# Variants of a minibinder against the antitoxin ParD

Target, the bacterial antitoxin ParD: MPSSYAIGQHFEQFIKNQIAQGRYASASEVVRDALRLLEEVEQRRAAALETLREEIRKGLASGEGKSADEVLARLEGKYTRLAERG

Starting design, a 91-residue minibinder: SEEITADMLLEKVKEIEKNYPELVNPDGSMSEKAKAKFAVPMIRFMRTYKVTKKSLLIAAAILLEEYESGGKNPLILAALELLVEAIIDLN

A model of the two together, with the target as the first chain:
Amino acid sequence: MPSSYAIGQHFEQFIKNQIAQGRYASASEVVRDALRLLEEVEQRRAAALETLREEIRKGLASGEGKSADEVLARLEGKYTRLAERG
Amino acid sequence: SEEITADMLLEKVKEIEKNYPELVNPDGSMSEKAKAKFAVPMIRFMRTYKVTKKSLLIAAAILLEEYESGGKNPLILAALELLVEAIIDLN
């Protein structure tokens, strides 16, 4: 069995629509742009992890900050509201 | 009271994963609402312990290592993001 995959009718129709709308000249251009975007997402994830690592290092060296109790209470309220939004 | 540790947070993540498997989409992503639904019990759990800036930083470093070495579990990433948000707000 060959190593292959199908992208499904939904994505095939999406590609056709992009060409029909004049946004792309070919299916190859749509796929190439999608892969470039995926690559950018992976690069941003890697950069975000490095940013987290730097913030940890900086925080270990930093001075006074807010009480953890007050920050946690505020974040609880924030996420309780977000969890309840329909 | 006892101070929060990374092991306690990882145990809580496993509990939430078991009890609320729907928070992670089949492709491994989490919606913003799912992240909020995860964050509430995590924060409530943390608030039952002593939490300091230092304990958050140590826990974040350990969770980051677990995320990278343990298969990039999206709930561990969500926990890590929550810890870092708290750390930044404390600065």
């Amino acid at each position: 069995m060959p190593s292959s995959y199908a992208i499904g009718q939904h994505f095939e129709q999406f590609i056709k629509n992009q060409i029909a709308q004049g946004r792309y000249a070919s299916a190859s251009e749509v796929v190439r742009d999608a892969l470039r975007l995926l690559e950018e997402v992976e690069q941003r994830r890697a950069a975000a992890l490095e940013t987290l690592r730097e913030e940890i290092r900086k925080g270990l060296a930093s001075g006074e900050g807010k009480s953890a109790d007050e920050v946690l209470a505020r974040l609880e309220g924030k996420y309780t509201r977000l969890a309840e939004r329909g | 009271s006892e101070e929060i540790t990374a092991d306690m947070l990882l145990e809580k993540v496993k509990e939430i994963e078991k009890n609320y498997p729907e928070l992670v989409n089949p492709d491994g992503s989490m919606s913003e609402k799912a992240k909020a639904k995860f964050a509430v019990p995590m924060i409530r759990f943390m608030r039952t312990y002593k939490v300091t800036k230092k304990s958050l930083l140590i826990a974040a470093a350990i969770l980051l290592e677990e995320y990278e070495s343990g298969g990039k579990n999206p709930l561990i990433l969500a926990a890590l993001e929550l810890l870092v948000e708290a750390i930044i707000d404390l600065n």

The site spans two helical stretches of ParD and the loop between them. Binder helix 2 lies along the target from Leu72 to Ala83, helix 3 covers Leu49 to Leu60, and helix 4 reaches both stretches. Hydrophobic contacts dominate, with salt bridges to target Arg53, Arg74, Glu76 and Lys78.

All structures and binding changes are computed rather than measured, reflecting how a prediction model rates each variant's interface. Mutations are in the binder, and each variant is built on and compared with the current lead, the best design so far.

## p.Ala39Lys

Q: What does lysine do in place of this small helix 2 residue?

A: Predicted binding is essentially unchanged, and the mutation is not kept. Ala39 rests against target Tyr79. Lysine preserves that contact and adds a hydrogen bond, but binder Leu82 loses touch with the same tyrosine, possibly cancelling any benefit.

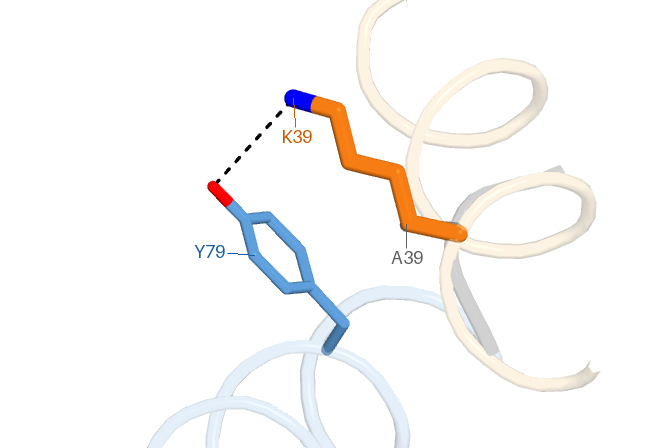
The p.Ala39Lys site, with the old side chain in gray, the new one in orange and target Tyr79 in blue. The close-ups each come from a single predicted structure, whose polar contacts are dashed; some don't hold up in repeat predictions, and the text doesn't count them.

## p.Leu90Trp

Q: How does tryptophan fare at the end of helix 4?

A: It is predicted to destabilize the complex, so leucine stays. Leu90 sits against target Ala68 and Val71, whereas tryptophan cannot be placed reliably. Its large ring may be hard to accommodate here.

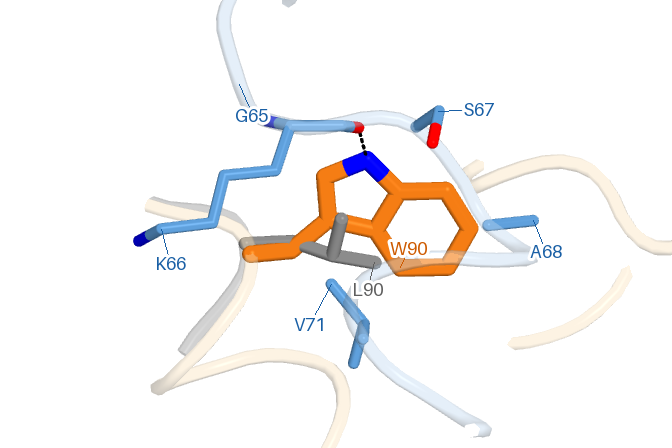
The p.Leu90Trp site near target Lys66, Ala68 and Val71.

## p.Ile43Tyr/p.Glu85Tyr

Q: What happens when helices 2 and 4 each receive a tyrosine?

A: The pair underperforms in silico and is dropped. Tyr43 keeps isoleucine's contacts with target Leu72, Leu75 and Glu76 and adds Tyr79. Tyr85 still meets target Leu75 and Tyr79 but lacks glutamate's salt bridge to Lys78 and hydrogen bond to Tyr79. Binder Lys37 and Leu82 also lose contacts. The missing polar bonds are a plausible cause, though neither mutation is isolated.

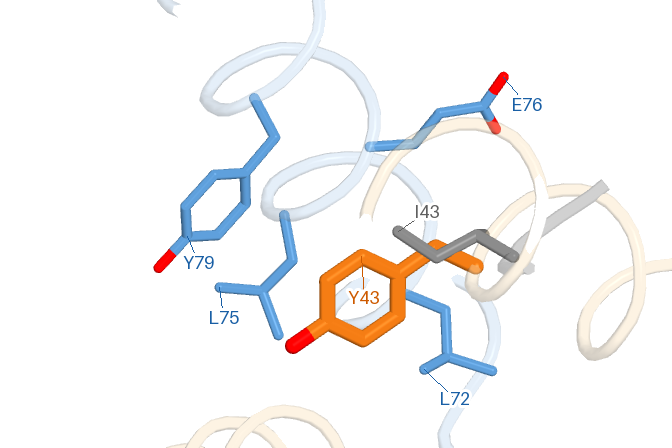
The p.Ile43Tyr site among target Leu72, Leu75, Glu76 and Tyr79.

## p.Ile43Phe

Q: What does phenylalanine do on its own at position 43?

A: It makes no clear difference to predicted binding, and isoleucine stays. The ring likewise reaches target Tyr79, while binder Lys33 and Lys37 lose their links to the target's Arg85 backbone and Ala83, respectively. An aromatic ring seems tolerable, suggesting that the previous loss comes from p.Glu85Tyr or from the hydroxyl of Tyr43.

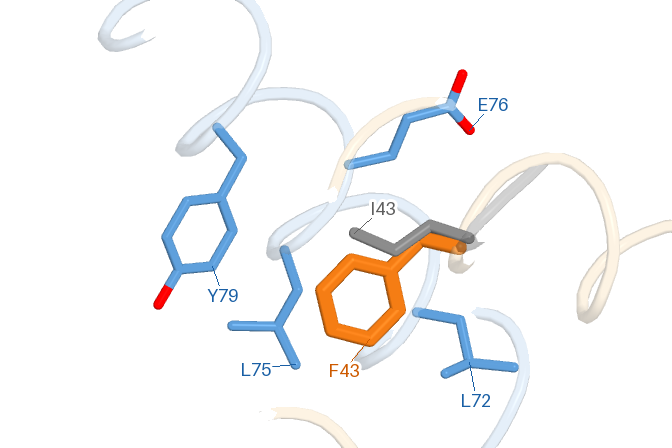
The p.Ile43Phe site with target Leu72, Leu75, Glu76 and Tyr79.

## p.Ala36Leu/p.Lys37Arg

Q: How does enlarging two neighbors on helix 2 affect the complex?

A: The variant matches the current lead in silico and is set aside. Leu36 touches the same target residues as alanine: Tyr79, Leu82 and Ala83. Arg37 gives up lysine's contact with target Ala83. Elsewhere, binder Ile43 reaches target Tyr79 and binder Lys33 loses its hydrogen bond, apparently an even trade.

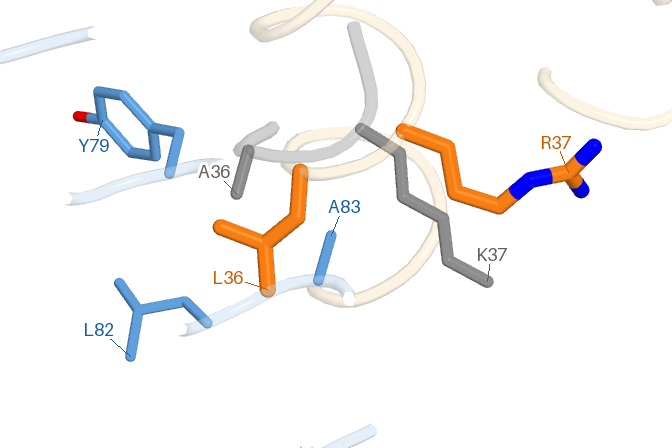
The p.Ala36Leu/p.Lys37Arg sites beside target Tyr79, Leu82 and Ala83.

## p.Leu64Lys

Q: What follows from placing a positive charge here on helix 3?

A: There is neither a clear predicted gain nor a loss, and leucine remains. Leu64 lies against target Arg53. Lysine instead contacts target Leu49 and Leu52, with its charge close to that arginine. Binder Glu81 gains a salt bridge to target Arg44 and binder Leu77 meets target Arg45, but binder Lys35 nears the like-charged Arg44 and binder Ala60 leaves target Ile56. These effects may balance.

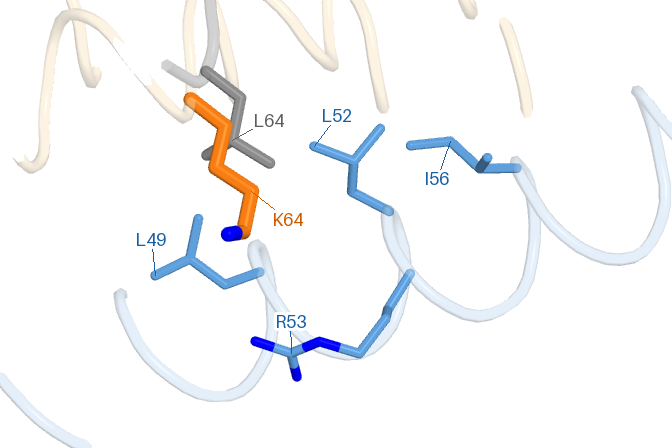
The p.Leu64Lys site with target Leu49, Leu52, Arg53 and Ile56.

## p.Leu90Ala

Q: What does trimming position 90 to alanine do?

A: Predicted binding holds steady, and the current lead stands. Alanine only grazes target Lys66 and Val71, giving up leucine's packing against Ala68 and Val71. That packing therefore seems to contribute little.

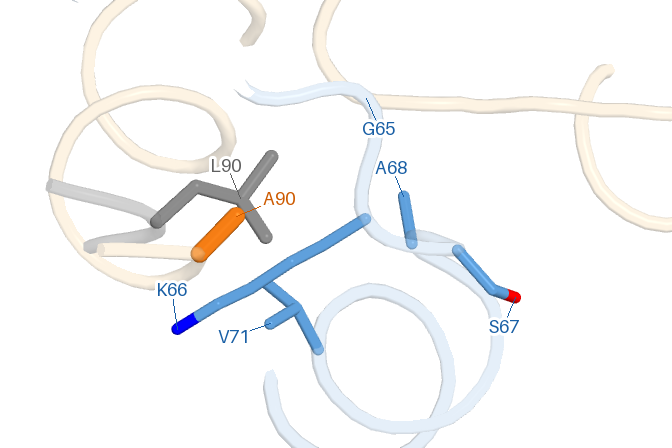
The p.Leu90Ala site beside target Lys66, Ala68 and Val71.

## p.Ala61Leu/p.Leu90Met

Q: How do leucine on helix 3 and methionine on helix 4 perform together?

A: They are predicted to boost binding, and both enter the current lead. Ala61 hardly reaches target Ile56, while leucine makes a hydrophobic contact with it. Met90 retains the contacts with target Ala68 and Val71, and its backbone hydrogen-bonds to that of target Lys66. A flexible, unbranched side chain may help the helix end settle against this loop, but either mutation could account for the gain.

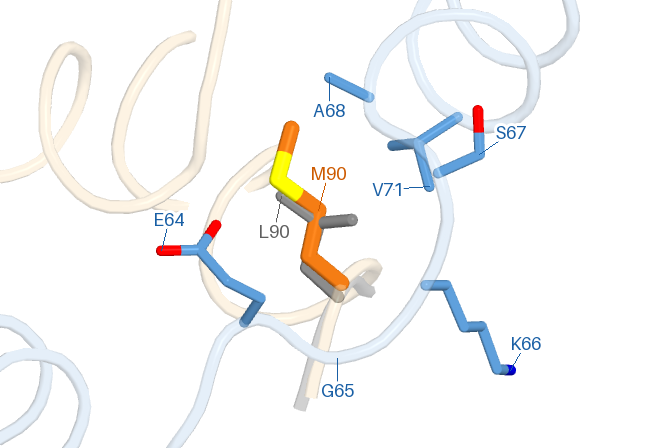
The p.Leu90Met site with target Glu64 through Ala68, and Val71.

## p.Asp89Glu

Q: Does the length of this acidic side chain on helix 4 matter?

A: The prediction is about the same, so aspartate is retained. In the current lead, Asp89 touches only target Val71. The longer glutamate also forms a salt bridge with target Arg74, which may be worth little if water competes for both charges.

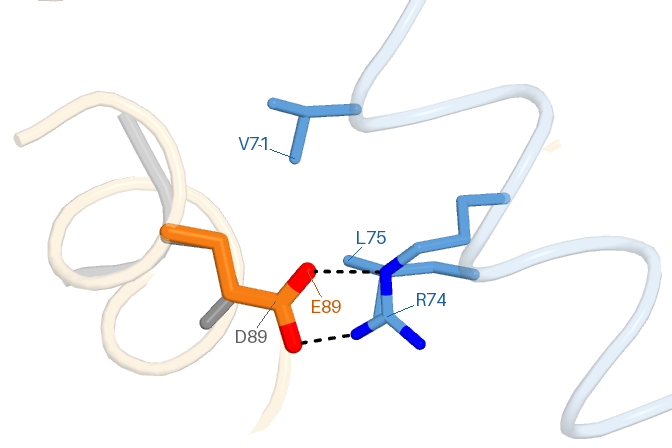
The p.Asp89Glu site near target Val71, Arg74 and Leu75.

## p.Ala60Tyr

Q: How does helix 3 respond to an aromatic ring at position 60?

A: The mutation is neutral in silico and is not carried forward. Tyrosine contacts target Ile56 as alanine does, but binder Leu61 loses its hold on that residue. The ring may simply replace its neighbor's contribution.

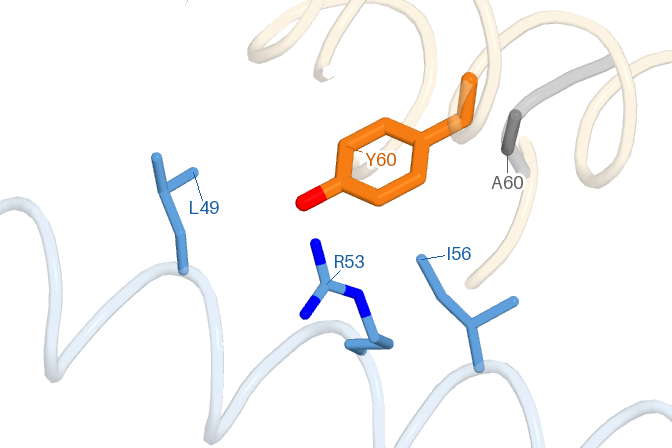
The p.Ala60Tyr site with target Leu49, Arg53 and Ile56.

## p.Ile88Asp

Q: What comes of swapping this helix 4 isoleucine for an acid?

A: Predicted binding is effectively unchanged, and isoleucine stays. Ile88 leans on target Glu55, whereas aspartate, shorter and of the same charge as Glu55, finds no lasting partner. The contact appears dispensable.

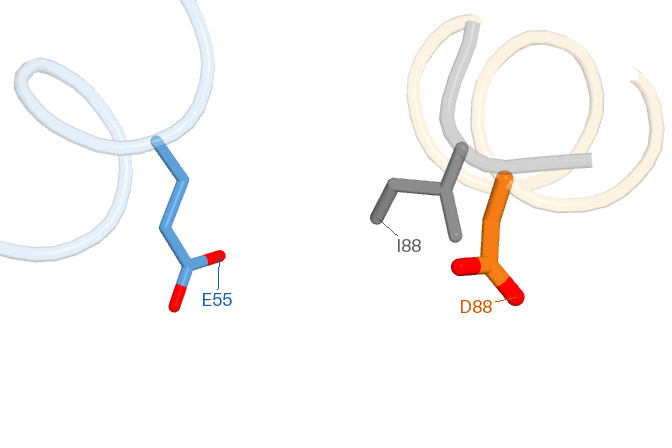
The p.Ile88Asp site and target Glu55.

## p.Ala86Ser

Q: What does an added hydroxyl do at this helix 4 position?

A: It leaves predicted binding about where it is and is not adopted. Alanine and serine both merely brush target Val71, Leu72 and Leu75, probably too lightly for polarity to matter.

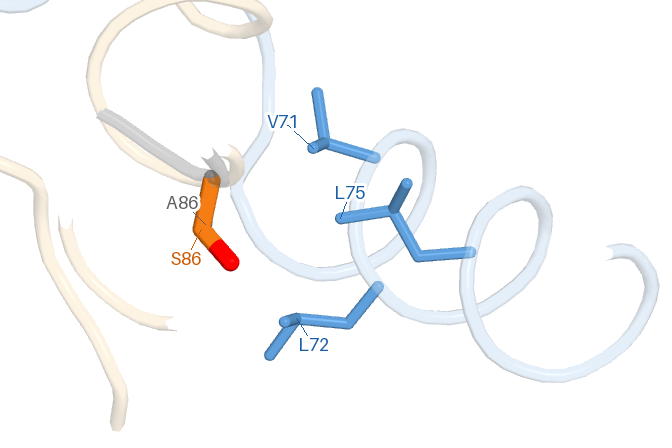
The p.Ala86Ser site facing target Val71, Leu72 and Leu75.

## p.Leu80Val

Q: What is the effect of shortening Leu80 on helix 4 to valine?

A: The variant outperforms in silico and becomes the current lead. Neither side chain makes much contact: leucine skims target Leu52, and valine skims Ala48. The pose shifts, however. Binder Lys53 gains a salt bridge to target Glu55 and binder Asp27 meets target Leu37, while binder Lys35 approaches the like-charged target Arg44 and binder Leu61 leaves target Ile56. The benefit is probably indirect, since valine's own contacts do not explain it.

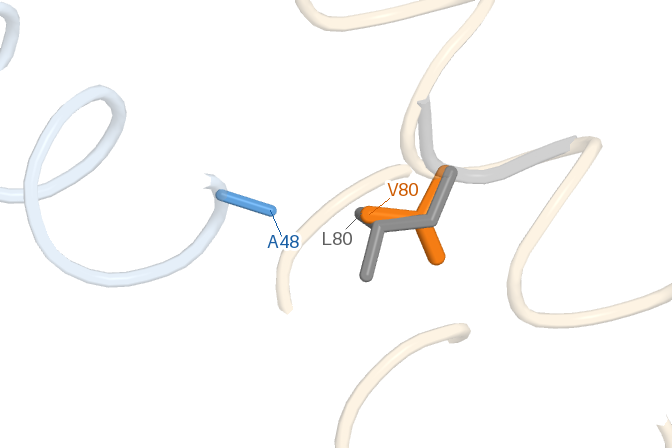
The p.Leu80Val site near target Ala48, with the old binder superimposed on the new pose.

## p.Glu68Lys

Q: What happens when this helix 3 charge is reversed?

A: The variant ties with the current lead in silico and is not kept. Glu68, which now pairs with target Arg45, gives way to a lysine with no stable target contact. A salt bridge forms between binder Asp89 and target Arg74 and may compensate.

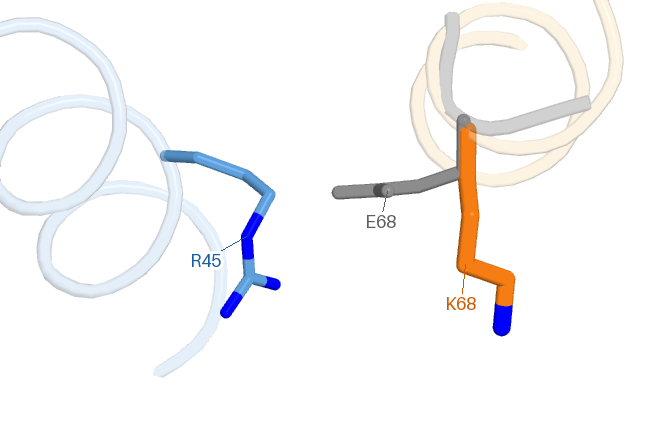
The p.Glu68Lys site and target Arg45.

## p.Glu68Ile

Q: How does a hydrophobic residue fare at the same position?

A: Predicted binding is reduced, so glutamate remains. Like lysine, isoleucine loses the bridge to target Arg45 while binder Asp89 gains its own, so that exchange alone cannot explain the result. Here binder Asp27, Lys35 and Lys53 also move away from target Leu37, Arg44 and Glu55. A long polar side chain may suit this position better than a branched hydrophobic one.

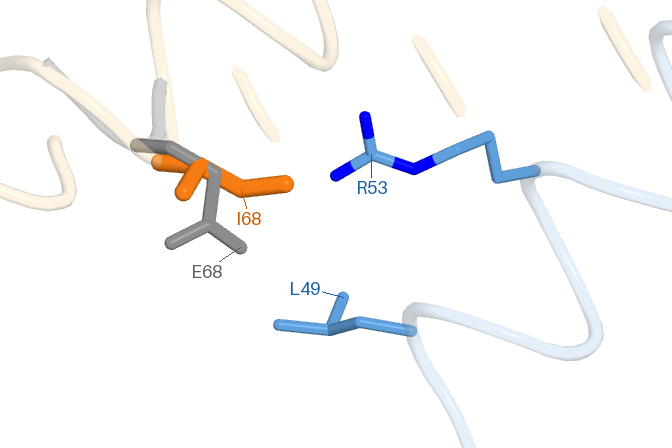
The p.Glu68Ile site with target Leu49 and Arg53, the old binder overlaid on the new pose.

## p.Leu61Asn

Q: What does a polar amide do at position 61 of helix 3?

A: It is predicted to diminish binding, and leucine is kept. Leu61 now nestles against target Leu52, whereas asparagine scarcely reaches Ile56. Binder Asp27 and Leu77 lose contacts too. This hydrophobic patch of ParD likely prefers a nonpolar partner.

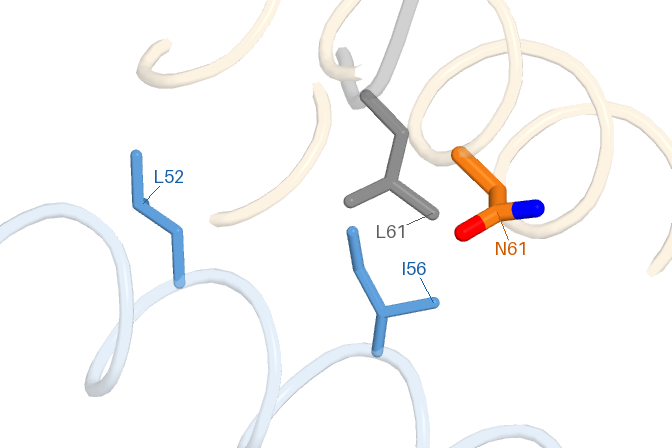
The p.Leu61Asn site beside target Leu52 and Ile56.

## p.Leu57Ala

Q: What results from cutting Leu57 on helix 3 back to alanine?

A: The mutation is predicted to stabilize the complex and joins the current lead. Leucine lies against target Glu55, while alanine meets Leu60. Binder Ala60 and Leu61 both regain target Ile56, and binder Lys53 trades its salt bridge for contact with target Gly59. Binder Asp27 leaves target Leu37, and binder Lys35 moves clear of target Arg44. The smaller residue may let the helix seat more snugly.

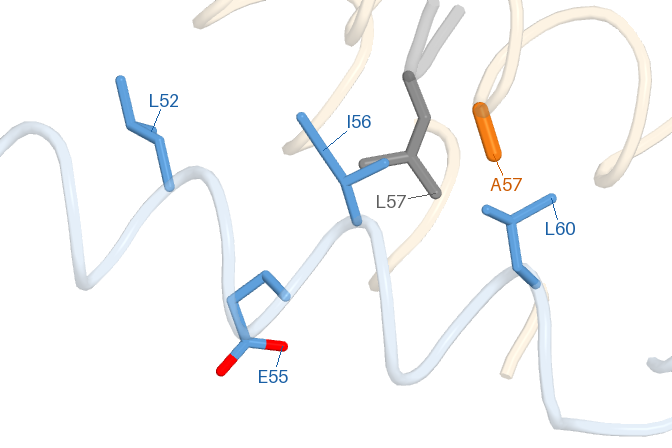
The p.Leu57Ala site with target Leu52, Glu55, Ile56 and Leu60.

## p.Ala60Leu

Q: How does leucine compare with alanine at binder position 60?

A: It brings a large predicted loss and is rejected. Both residues touch target Ile56, but with leucine, binder Glu81 loses target Leu52 and binder Val84 loses target Glu55 and Ile56. Leucine may wedge the target away from helix 4. Size alone is not the explanation, since tyrosine is tolerated in an earlier lead; side-chain shape or the altered seating of helix 3 may matter.

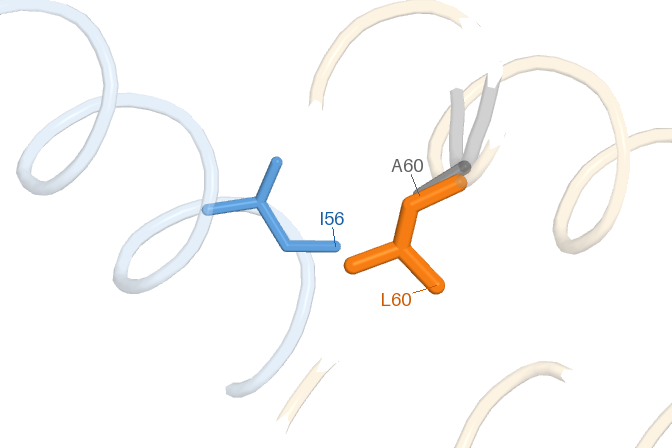
The p.Ala60Leu site and target Ile56.

## p.Ala57Met

Q: What does a long, flexible side chain do at position 57?

A: Methionine underperforms in silico, and alanine stays. It adds target Ile56 and Gly59 to alanine's contact with Leu60, and binder Leu64 gains target Leu49. Yet binder Glu81 parts from target Leu52, and binder Val84 and Ile88 from target Glu55. As the comparison with leucine also suggests, bulk here may cost more across the interface than it adds locally.

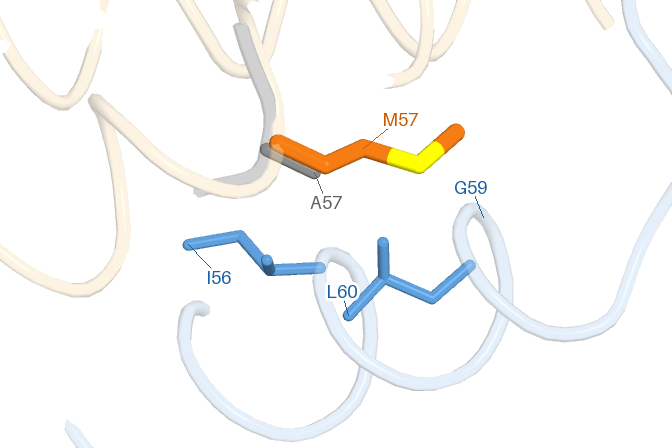
The p.Ala57Met site against target Ile56, Gly59 and Leu60.

## p.Leu57Ala/p.Ala61Leu/p.Leu80Val/p.Leu90Met

The best design overall carries these four mutations. It far outperforms the starting design in silico, and its interface is predicted with confidence.

Final sequence: SEEITADMLLEKVKEIEKNYPELVNPDGSMSEKAKAKFAVPMIRFMRTYKVTKKSLAIAALILLEEYESGGKNPLILAAVELLVEAIIDMN

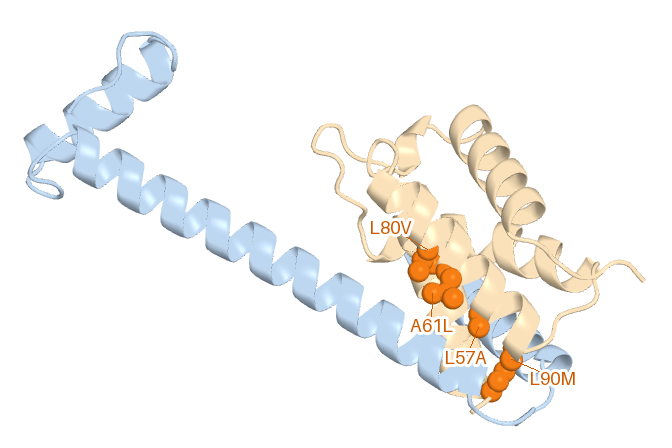
The whole final complex, with ParD in pale blue, the binder in pale orange and the side chains that differ from the start as orange spheres.

## What ParD wants from a binder

Along target Leu72 to Ala83, the predictions favor keeping a hydrophobic face, formed by binder Ala36, Ala39, Val40, Ile43 and Met46, with charged partners beside it. Binder Arg44 and Arg47 pair with target Glu76, and binder Glu85 bonds to target Lys78 and Tyr79, although none of these three is varied alone.

Around target Leu52, Ile56 and Leu60, they favor alanine at binder positions 57 and 60 and a nonpolar leucine at 61, an arrangement that keeps binder Glu81 and Val84 against the target. Valine is preferred to leucine at 80, and a charged residue to isoleucine at 68. Methionine at 90, favored together with Leu61, sits by target Ala68 and Val71.

The predictions argue against leucine or methionine at 57, leucine at 60, asparagine at 61, tryptophan at 90 and paired tyrosines at 43 and 85. An extra hydrogen bond or salt bridge does not reliably bring a predicted gain, so a side chain is best judged by how it lets the whole binder sit on ParD.